User: The target is a fimbrial protein and the binder is a nanobody. How does the starting design sit on it?

Target: MIKQLTLASAITAAMALAPLTAHAFDGTVTITGTLSGATCDVKINNGSNNATVGLPGVSASTLSSKGATTGATNFTIALSNCTNATGKSVRTFFEAGPNVNTADGTLTNRAVSNAATNVSVQLLDIDGYALKAGDASQRNPSKTSVPIVNNGATMVYGAQYYAQGAATAGDVSTSVTYSIDYL

Starting nanobody: EVQLVESGGGVVQPGGSLRLSCAASGFTISDYFMYWYRQAAGIERELIASINRGGLPFYVDSVKGRFTISRDNSENTMYLQMNSLRAEDTGLYYCASSKRGRGLGSRWIDYWGQGTLVTVSS

This is the structural model for those sequences.
């Protein structure tokens, strides 16, 4: 009589092959300072006045329709050794440029290979709300500015993925330039 | 009257966890930047974590990856989850709030709590 072997073998093989879910894509934002008559030294994330901010890997399923956001990541812009700035406050202005979507102020994906689609990078202001790069709304007097104290100031901004539609997996790479408003 | 009341401090061994709470009364935290400061003996208060109005957290390097700040605007309460605690985390932990944005130094803080003590010792 055949008593055994009715079950285990096929089930065991199927169970062993379940893959771990991979992240849909990783992203970077390169932040570049503009040349100006700056009165302070500038460091991004305690580095230089130019830096790359890494965004976390995320699943494309979190970006399934226009306006969805995920992966919010902060970065700092720190000013030091300020001169001629007594009594002033500061705020960063993120400039218009070739990667700026003029309709919504987000940063377009410029990855050269394996590019994710229907995704851009949205900047977040000091208050944690969406900002439009290149747009004068960044200079609205009601927006938070940071006073210069002891010849320095530290501003905290954010960047996140922003869906332009149902996003597809791939790489995200973009850039923006900035300048400092002294108020 | 405005108050910030911290709770959840205590004694814990290295590698342990604690969760701090900061309950606010007399104002609505949703309009405020919220902060955790730490004061070790003989040292000035130092910022360790903050969370802006939009909910984006910031951490100093010494706590990044181990501590998690969060806010519950419906309960008018902020939290600090502290994991993988070390001896250098010992100190008095203060909740703070400010309507203005983040700046260096404490002069931008509108309200301070009284603090809750965290002791990490073997």
């Amino acid at each position: 009589m055949i008593k055994q072997l009715t079950l285990a073998s096929a089930i065991t093989a199927a169970m062993a092959l379940a893959p771990l879910t991979a992240h849909a894509f990783d992203g970077t934002v390169t932040i570049t300072g503009t040349l100006s008559g700056a009165t302070c030294d500038v460091k991004i994330n305690n580095g230089s006045n130019n830096a790359t901010v890494g965004l976390p890997g995320v699943s494309a399923s979190t970006l399934s329709s226009k306006g969805a956001t995920t992966g919010a990541t902060n970065f700092t812009i720190a000013l030091s050794n300020c001169t001629n700035a007594t009594g002033k406050s500061v705020r960063t202005f993120f400039e218009a440029g070739p990667n700026v979507n003029t309709a919504d102020g987000t940063l377009t994906n410029r990855a050269v290979s394996n590019a994710a689609t229907n995704v851009s990078v949205q900047l977040l202001d000091i208050d944690g709300y969406a900002l439009k790069a290149g747009d004068a709304s960044q200079r609205n007097p009601s927006k938070t500015s940071v006073p210069i104290v002891n010849n320095g100031a530290t501003m905290v901004y954010g960047a996140q993925y922003y869906a332009q539609g149902a996003a597809t997996a791939g790489d995200v790479s973009t850039s923006v330039t900035y300048s400092i408003d002294y108020l | 009257e405005v108050q910030l009341v911290e709770s959840g401090g205590g004694v814990v061994q290295p590698g342990g966890s604690l969760r701090l709470s900061c309950a606010a009364s007399g104002f609505t935290i949703s309009d405020y930047f919220m902060y955790w400061y730490r004061q070790a003996a003989g040292i000035e208060r130092e910022l360790i974590a903050s969370i802006n109005r939009g909910g984006l957290p910031f951490y100093v390097d010494s706590v990044k990856g181990r501590f998690t700040i969060s806010r519950d605007n419906s309960e008018n309460t902020m939290y600090l989850q502290m994991n993988s605690l070390r001896a250098e985390d010992t100190g008095l932990y203060y909740c703070a709030s400010s309507k203005r944005g983040r700046g260096l130094g404490s002069r931008w803080i509108d309200y301070w709590g009284q603090g809750t003590l965290v002791t990490v010792s073997s």

Model: Mainly through CDR2, which meets the target loop around Ile126 and Asp127 and reaches the strand carrying Asn74 and Thr76. CDR1 touches the same loop, while CDR3 rests on target Pro147 and Thr154. Numbering is sequential along each chain, not an antibody scheme. All structures, and all verdicts on binding, are computed rather than measured.

User: What does Asn52Tyr do in the nanobody's CDR2?

Model: Predicted affinity falls sharply. Asn52 hydrogen-bonds to the backbone of target Ile126 and lies against Asp127, whereas the variant cannot be placed reliably. A bulky ring probably cannot replace a small amide so close to the target backbone.

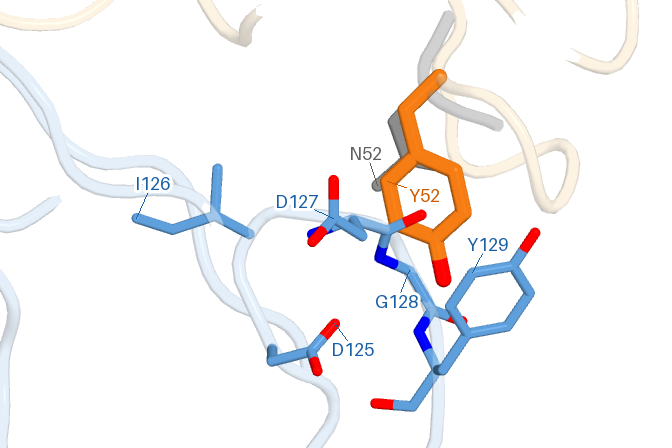
Asn52Tyr is overlaid on the baseline pose, with the old side chain gray, the new one orange and target Asp125 to Tyr129 blue. These views use one predicted model apiece and draw its polar contacts as dashes; some don't hold up in repeat predictions, and the text doesn't count them.

User: And Pro57Leu?

Model: It is predicted to be deleterious. The backbone of this CDR2 proline hydrogen-bonds to target Asn74; the variant's pose is uncertain. Leucine has the same carbonyl, so proline's rigidity may be what counts.

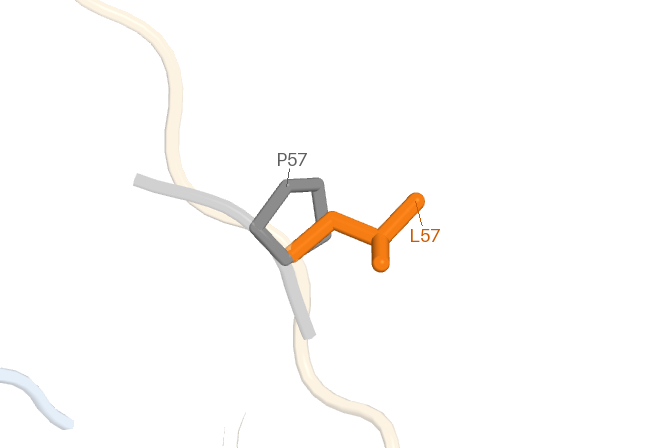
Pro57Leu is shown with no target residue near enough to draw.

User: What about Asn52Leu?

Model: It comes out far behind in the prediction, with no dependable pose. Leucine is about asparagine's size, but its side chain cannot hydrogen-bond to target Ile126, suggesting that polarity matters here as well as fit.

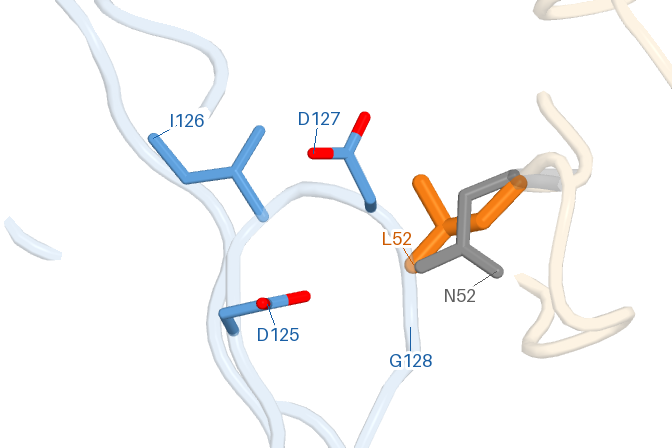
Asn52Leu is overlaid on the baseline pose beside target Asp125 to Gly128.

User: How does Gly54Arg fare?

Model: The modelled interaction gets much weaker. Gly54, in CDR2, makes a backbone-to-backbone hydrogen bond with target Asp127. The variant's placement is unresolved, but such a close approach may leave no room for arginine, even beside an acidic residue.

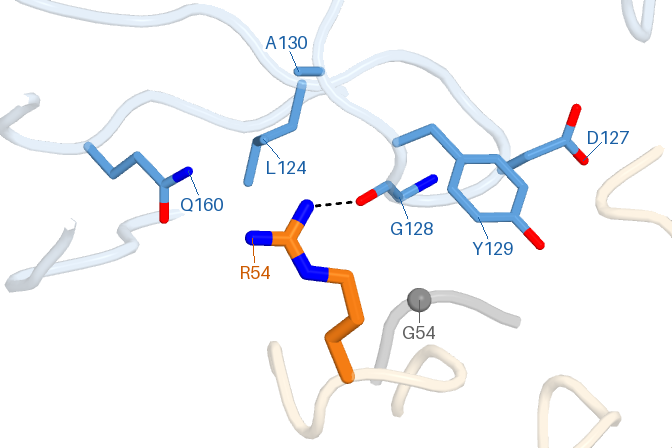
Gly54Arg appears with target residues including Asp127, Gly128 and Tyr129.

User: And Gly54Trp?

Model: It is predicted to diminish binding greatly. No trustworthy pose emerges; the large indole plausibly pushes the nanobody's backbone away from target Asp127.

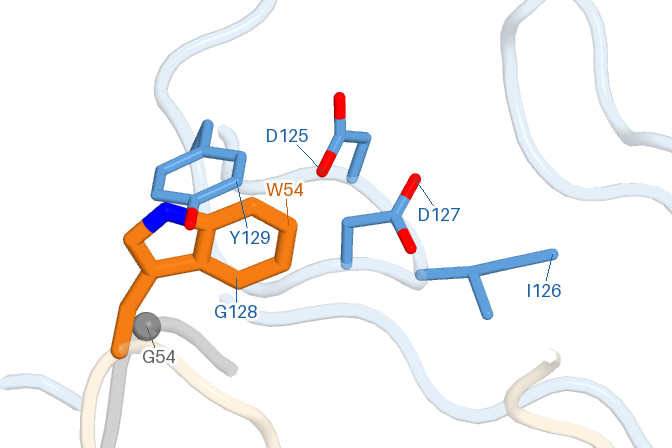
Gly54Trp is overlaid on the baseline pose near target Asp125 to Tyr129.

User: What happens with Leu56Phe?

Model: Predicted affinity drops steeply. Leu56, in CDR2, nestles against target Ala72 and Asn74. Phenylalanine's contacts cannot be assigned, but since it is also hydrophobic, its size or flat shape is the likely problem.

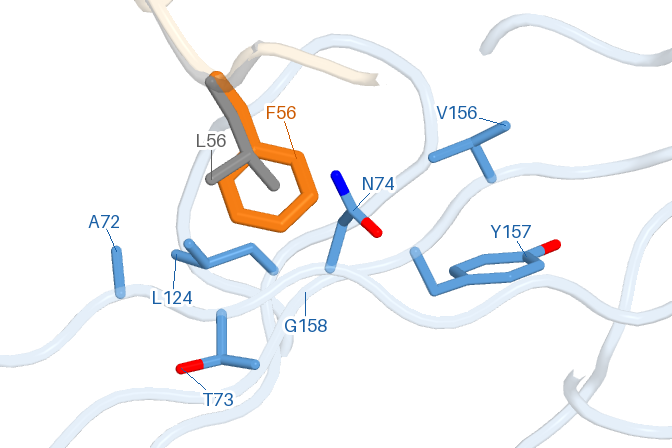
Leu56Phe is overlaid on the baseline pose near target Ala72, Asn74 and Val156.

User: What does Arg53Asn do?

Model: It is predicted to be strongly deleterious. Arg53, in CDR2, forms a salt bridge with target Asp127 and leans on Tyr129. The variant has no clear pose; short, neutral asparagine presumably supplies neither the charge nor the reach.

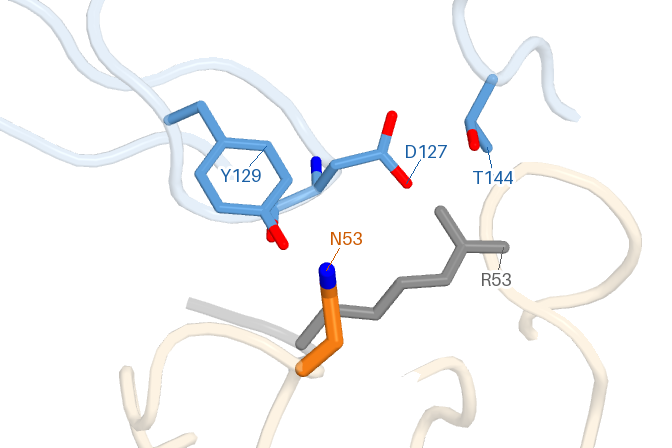
Arg53Asn is overlaid on the baseline pose with target Asp127, Tyr129 and Thr144.

User: How about Gly54Ser?

Model: The prediction puts it far behind, without a reliable pose. Serine is small, so the bond to target Asp127 may require either no side chain or a backbone conformation that glycine adopts most easily.

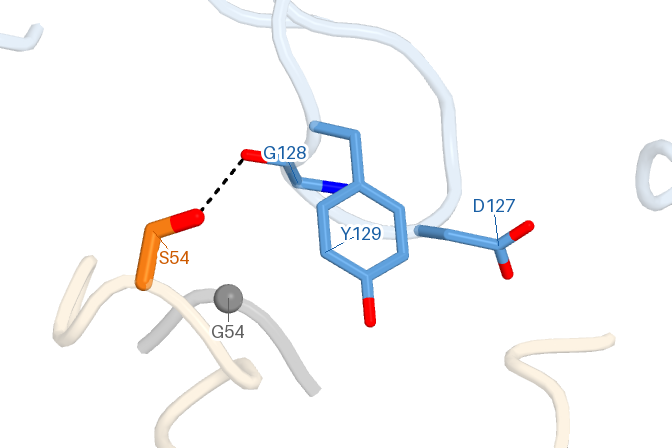
Gly54Ser is shown beside target Asp127, Gly128 and Tyr129.

User: And Phe33Val, in CDR1?

Model: Modelled binding weakens greatly. Phe33 lies against target Ile126 and Asp127. The variant's contacts are uncertain, but short, branched valine probably cannot cover the same surface.

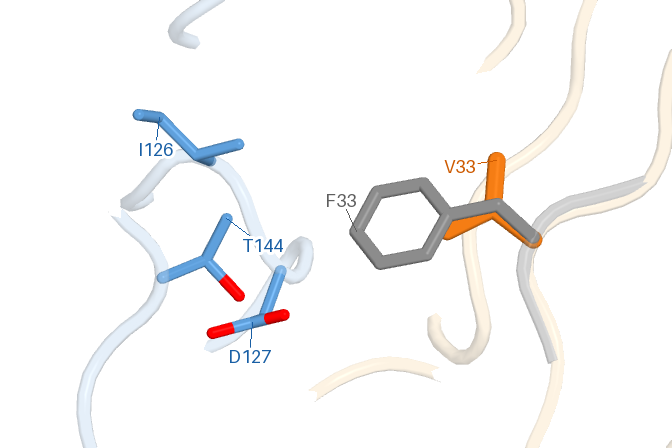
Phe33Val is overlaid on the baseline pose with target Ile126, Asp127 and Thr144.

User: What about Gly54Leu?

Model: Predicted affinity falls a long way, and the complex cannot be modelled with confidence. Charged, aromatic, polar and aliphatic replacements all fare poorly, pointing to geometry as the constraint beside target Asp127.

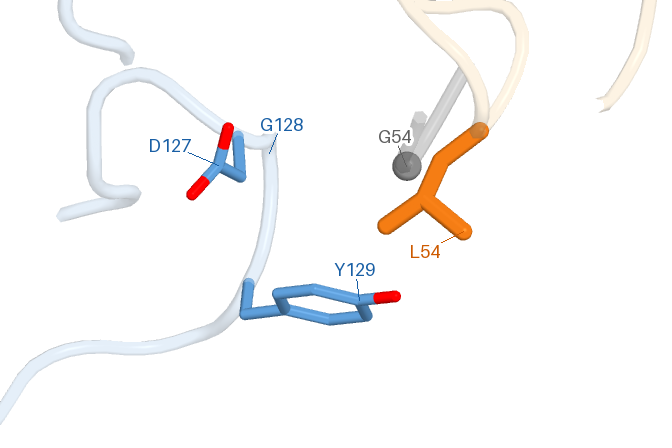
Gly54Leu is shown next to target Asp127, Gly128 and Tyr129.

User: What does Leu104His do in CDR3?

Model: It is predicted to be highly deleterious, so the starting design remains the baseline. Leu104 rests on target Thr154, in a strand. The variant's pose is unclear, though a polar ring may suit that surface less than an aliphatic side chain.

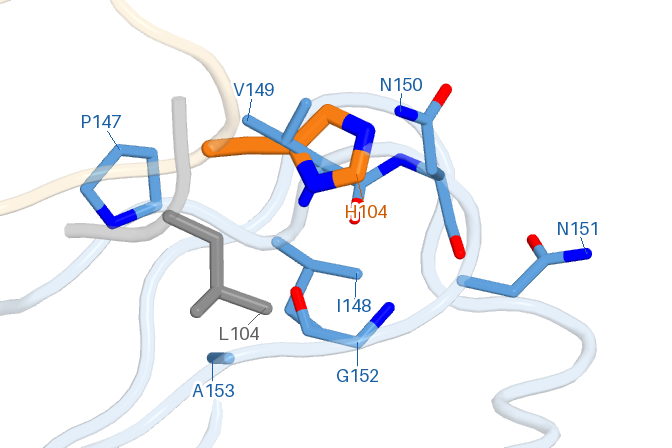
Leu104His is overlaid on the baseline pose near target Pro147 to Ala153.

User: And Arg102Tyr?

Model: Predicted affinity rises, and this variant becomes the baseline. Arg102, in CDR3, only grazes target Val146, whereas tyrosine sits against Pro147. Aromatic rings pair well with proline, which may explain the gain. The nanobody's Arg107 also picks up a contact with target Val149.

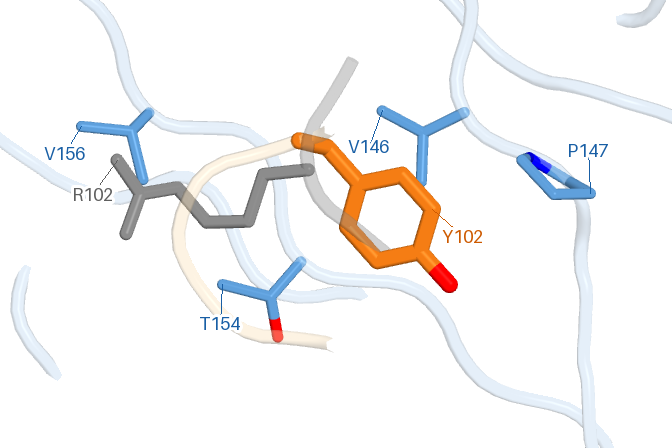
Arg102Tyr is shown with target Val146, Pro147, Thr154 and Val156.

User: How does Phe33Leu fare?

Model: It comes out far behind the new baseline in the prediction and has no convincing pose. Taken with valine, this suggests that covering target Ile126 and Asp127 takes a broad ring, beyond mere hydrophobicity.

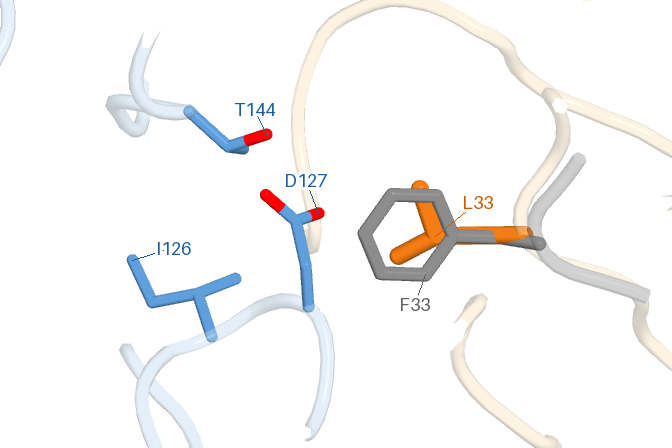
Phe33Leu appears beside target Ile126, Asp127 and Thr144.

User: What about Phe58Tyr?

Model: It is predicted to be beneficial and joins Arg102Tyr in the baseline. Phe58, in CDR2, touches target strand residues Thr76 and Val156; in this model tyrosine keeps only Thr76. Its hydroxyl shows no new hydrogen bond to the target, so the contacts do not explain the gain.

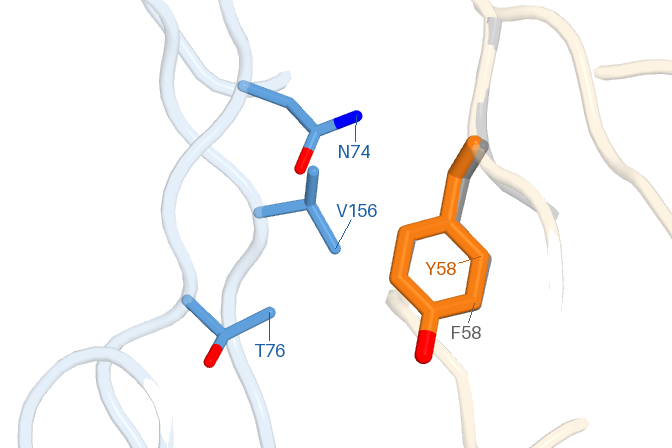
Phe58Tyr is shown with target Asn74, Thr76 and Val156.

User: What does Gly54Arg do on this baseline?

Model: It is again predicted to diminish binding severely, leaving the pose undetermined. The two retained mutations apparently do not ease the tight approach to target Asp127.

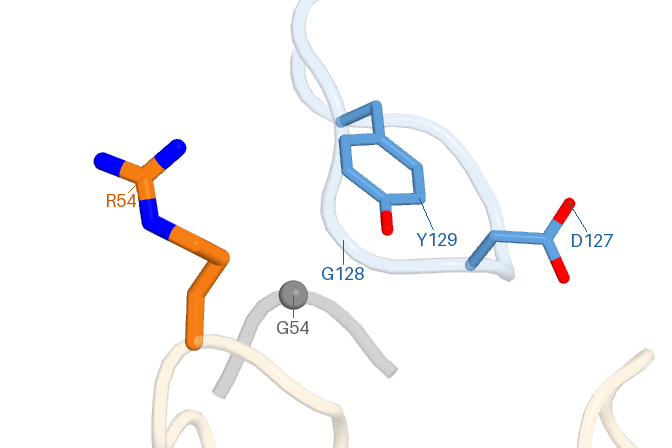
Gly54Arg is shown near target Asp127, Gly128 and Tyr129.

User: And Gly101Thr?

Model: The modelled interaction gets much stronger, and the mutation is kept. Gly101, in CDR3, merely brushes target Ile126 and Thr144. Threonine hydrogen-bonds to the backbone of target Ser145 and presses against Pro147, while nanobody Trp108 gains contact with target Val149. With both a hydroxyl and a methyl, threonine seems well matched to a loop offering exposed backbone beside nonpolar surface.

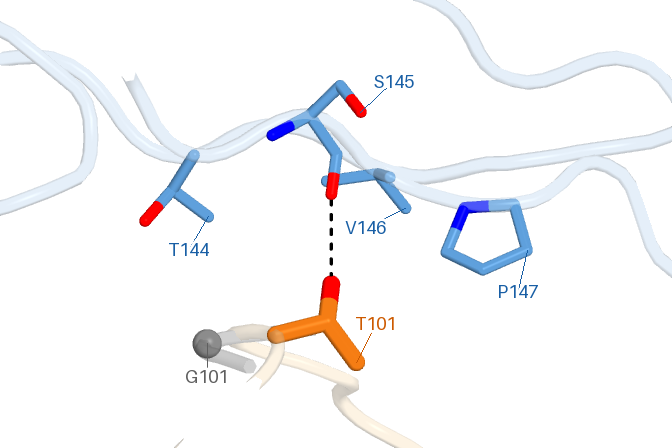
Gly101Thr is shown alongside target Thr144 to Pro147.

User: What does Asn52Tyr do on this baseline?

Model: Predicted affinity again falls sharply, so asparagine stays. The variant has no secure placement, and the gains elsewhere seem unable to offset disturbing the bond to target Ile126.

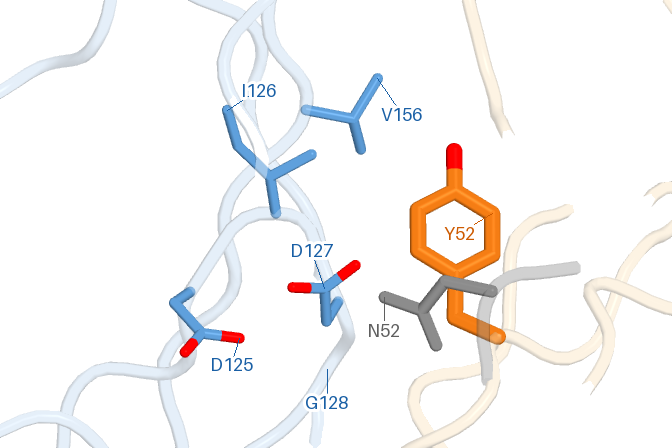
Asn52Tyr appears with target Asp125 to Gly128 and Val156.

User: Which design is best overall?

Model: The one carrying Phe58Tyr+Gly101Thr+Arg102Tyr, which comes out far ahead of the start in the prediction.

Its sequence: EVQLVESGGGVVQPGGSLRLSCAASGFTISDYFMYWYRQAAGIERELIASINRGGLPYYVDSVKGRFTISRDNSENTMYLQMNSLRAEDTGLYYCASSKRTYGLGSRWIDYWGQGTLVTVSS

Its interface is modelled with confidence, and some contacts differ from the earlier models. Tyr102 now lies on target Ile126 and Val156, so its benefit may not rest on Pro147. Tyr58 touches both target Thr76 and Val156, and Phe33 meets target Asp127 and Thr144. Arg53 adds hydrogen bonds to target Thr144 and the Asp127 backbone.

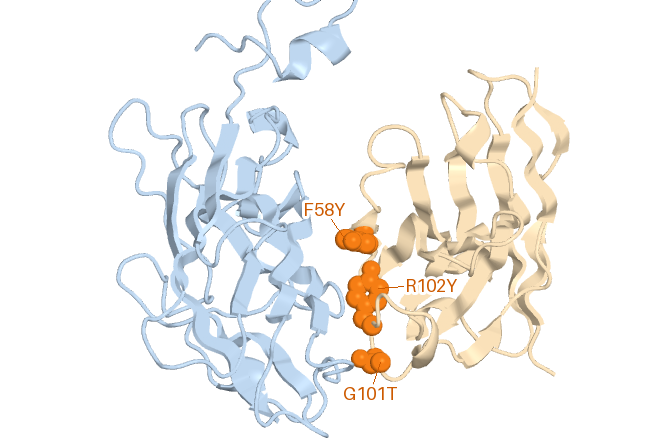
The final complex shows the target pale blue, the nanobody pale orange and the Phe58Tyr+Gly101Thr+Arg102Tyr side chains as orange spheres.

User: What does this target want from a binder?

Model: The predictions favor a precise fit to the target's Ile126 and Asp127 loop. On the nanobody, that means an aromatic ring at 33, a small hydrogen-bonding amide at 52, a salt-bridging arginine at 53 and glycine at 54. Along the target's strands, they favor leucine at nanobody positions 56 and 104, proline at 57 and tyrosine at 58.

In CDR3, they reward replacing marginal contacts with threonine at 101 and tyrosine at 102. Nanobody Arg107 and Trp108 also meet the target loop holding Pro147 and Val149, though no variant tests them.

They disfavor side chains at 54, tyrosine or leucine at 52, smaller aliphatic residues at 33, a short neutral residue at 53, leucine at 57, and rings in place of the leucines at 56 and 104.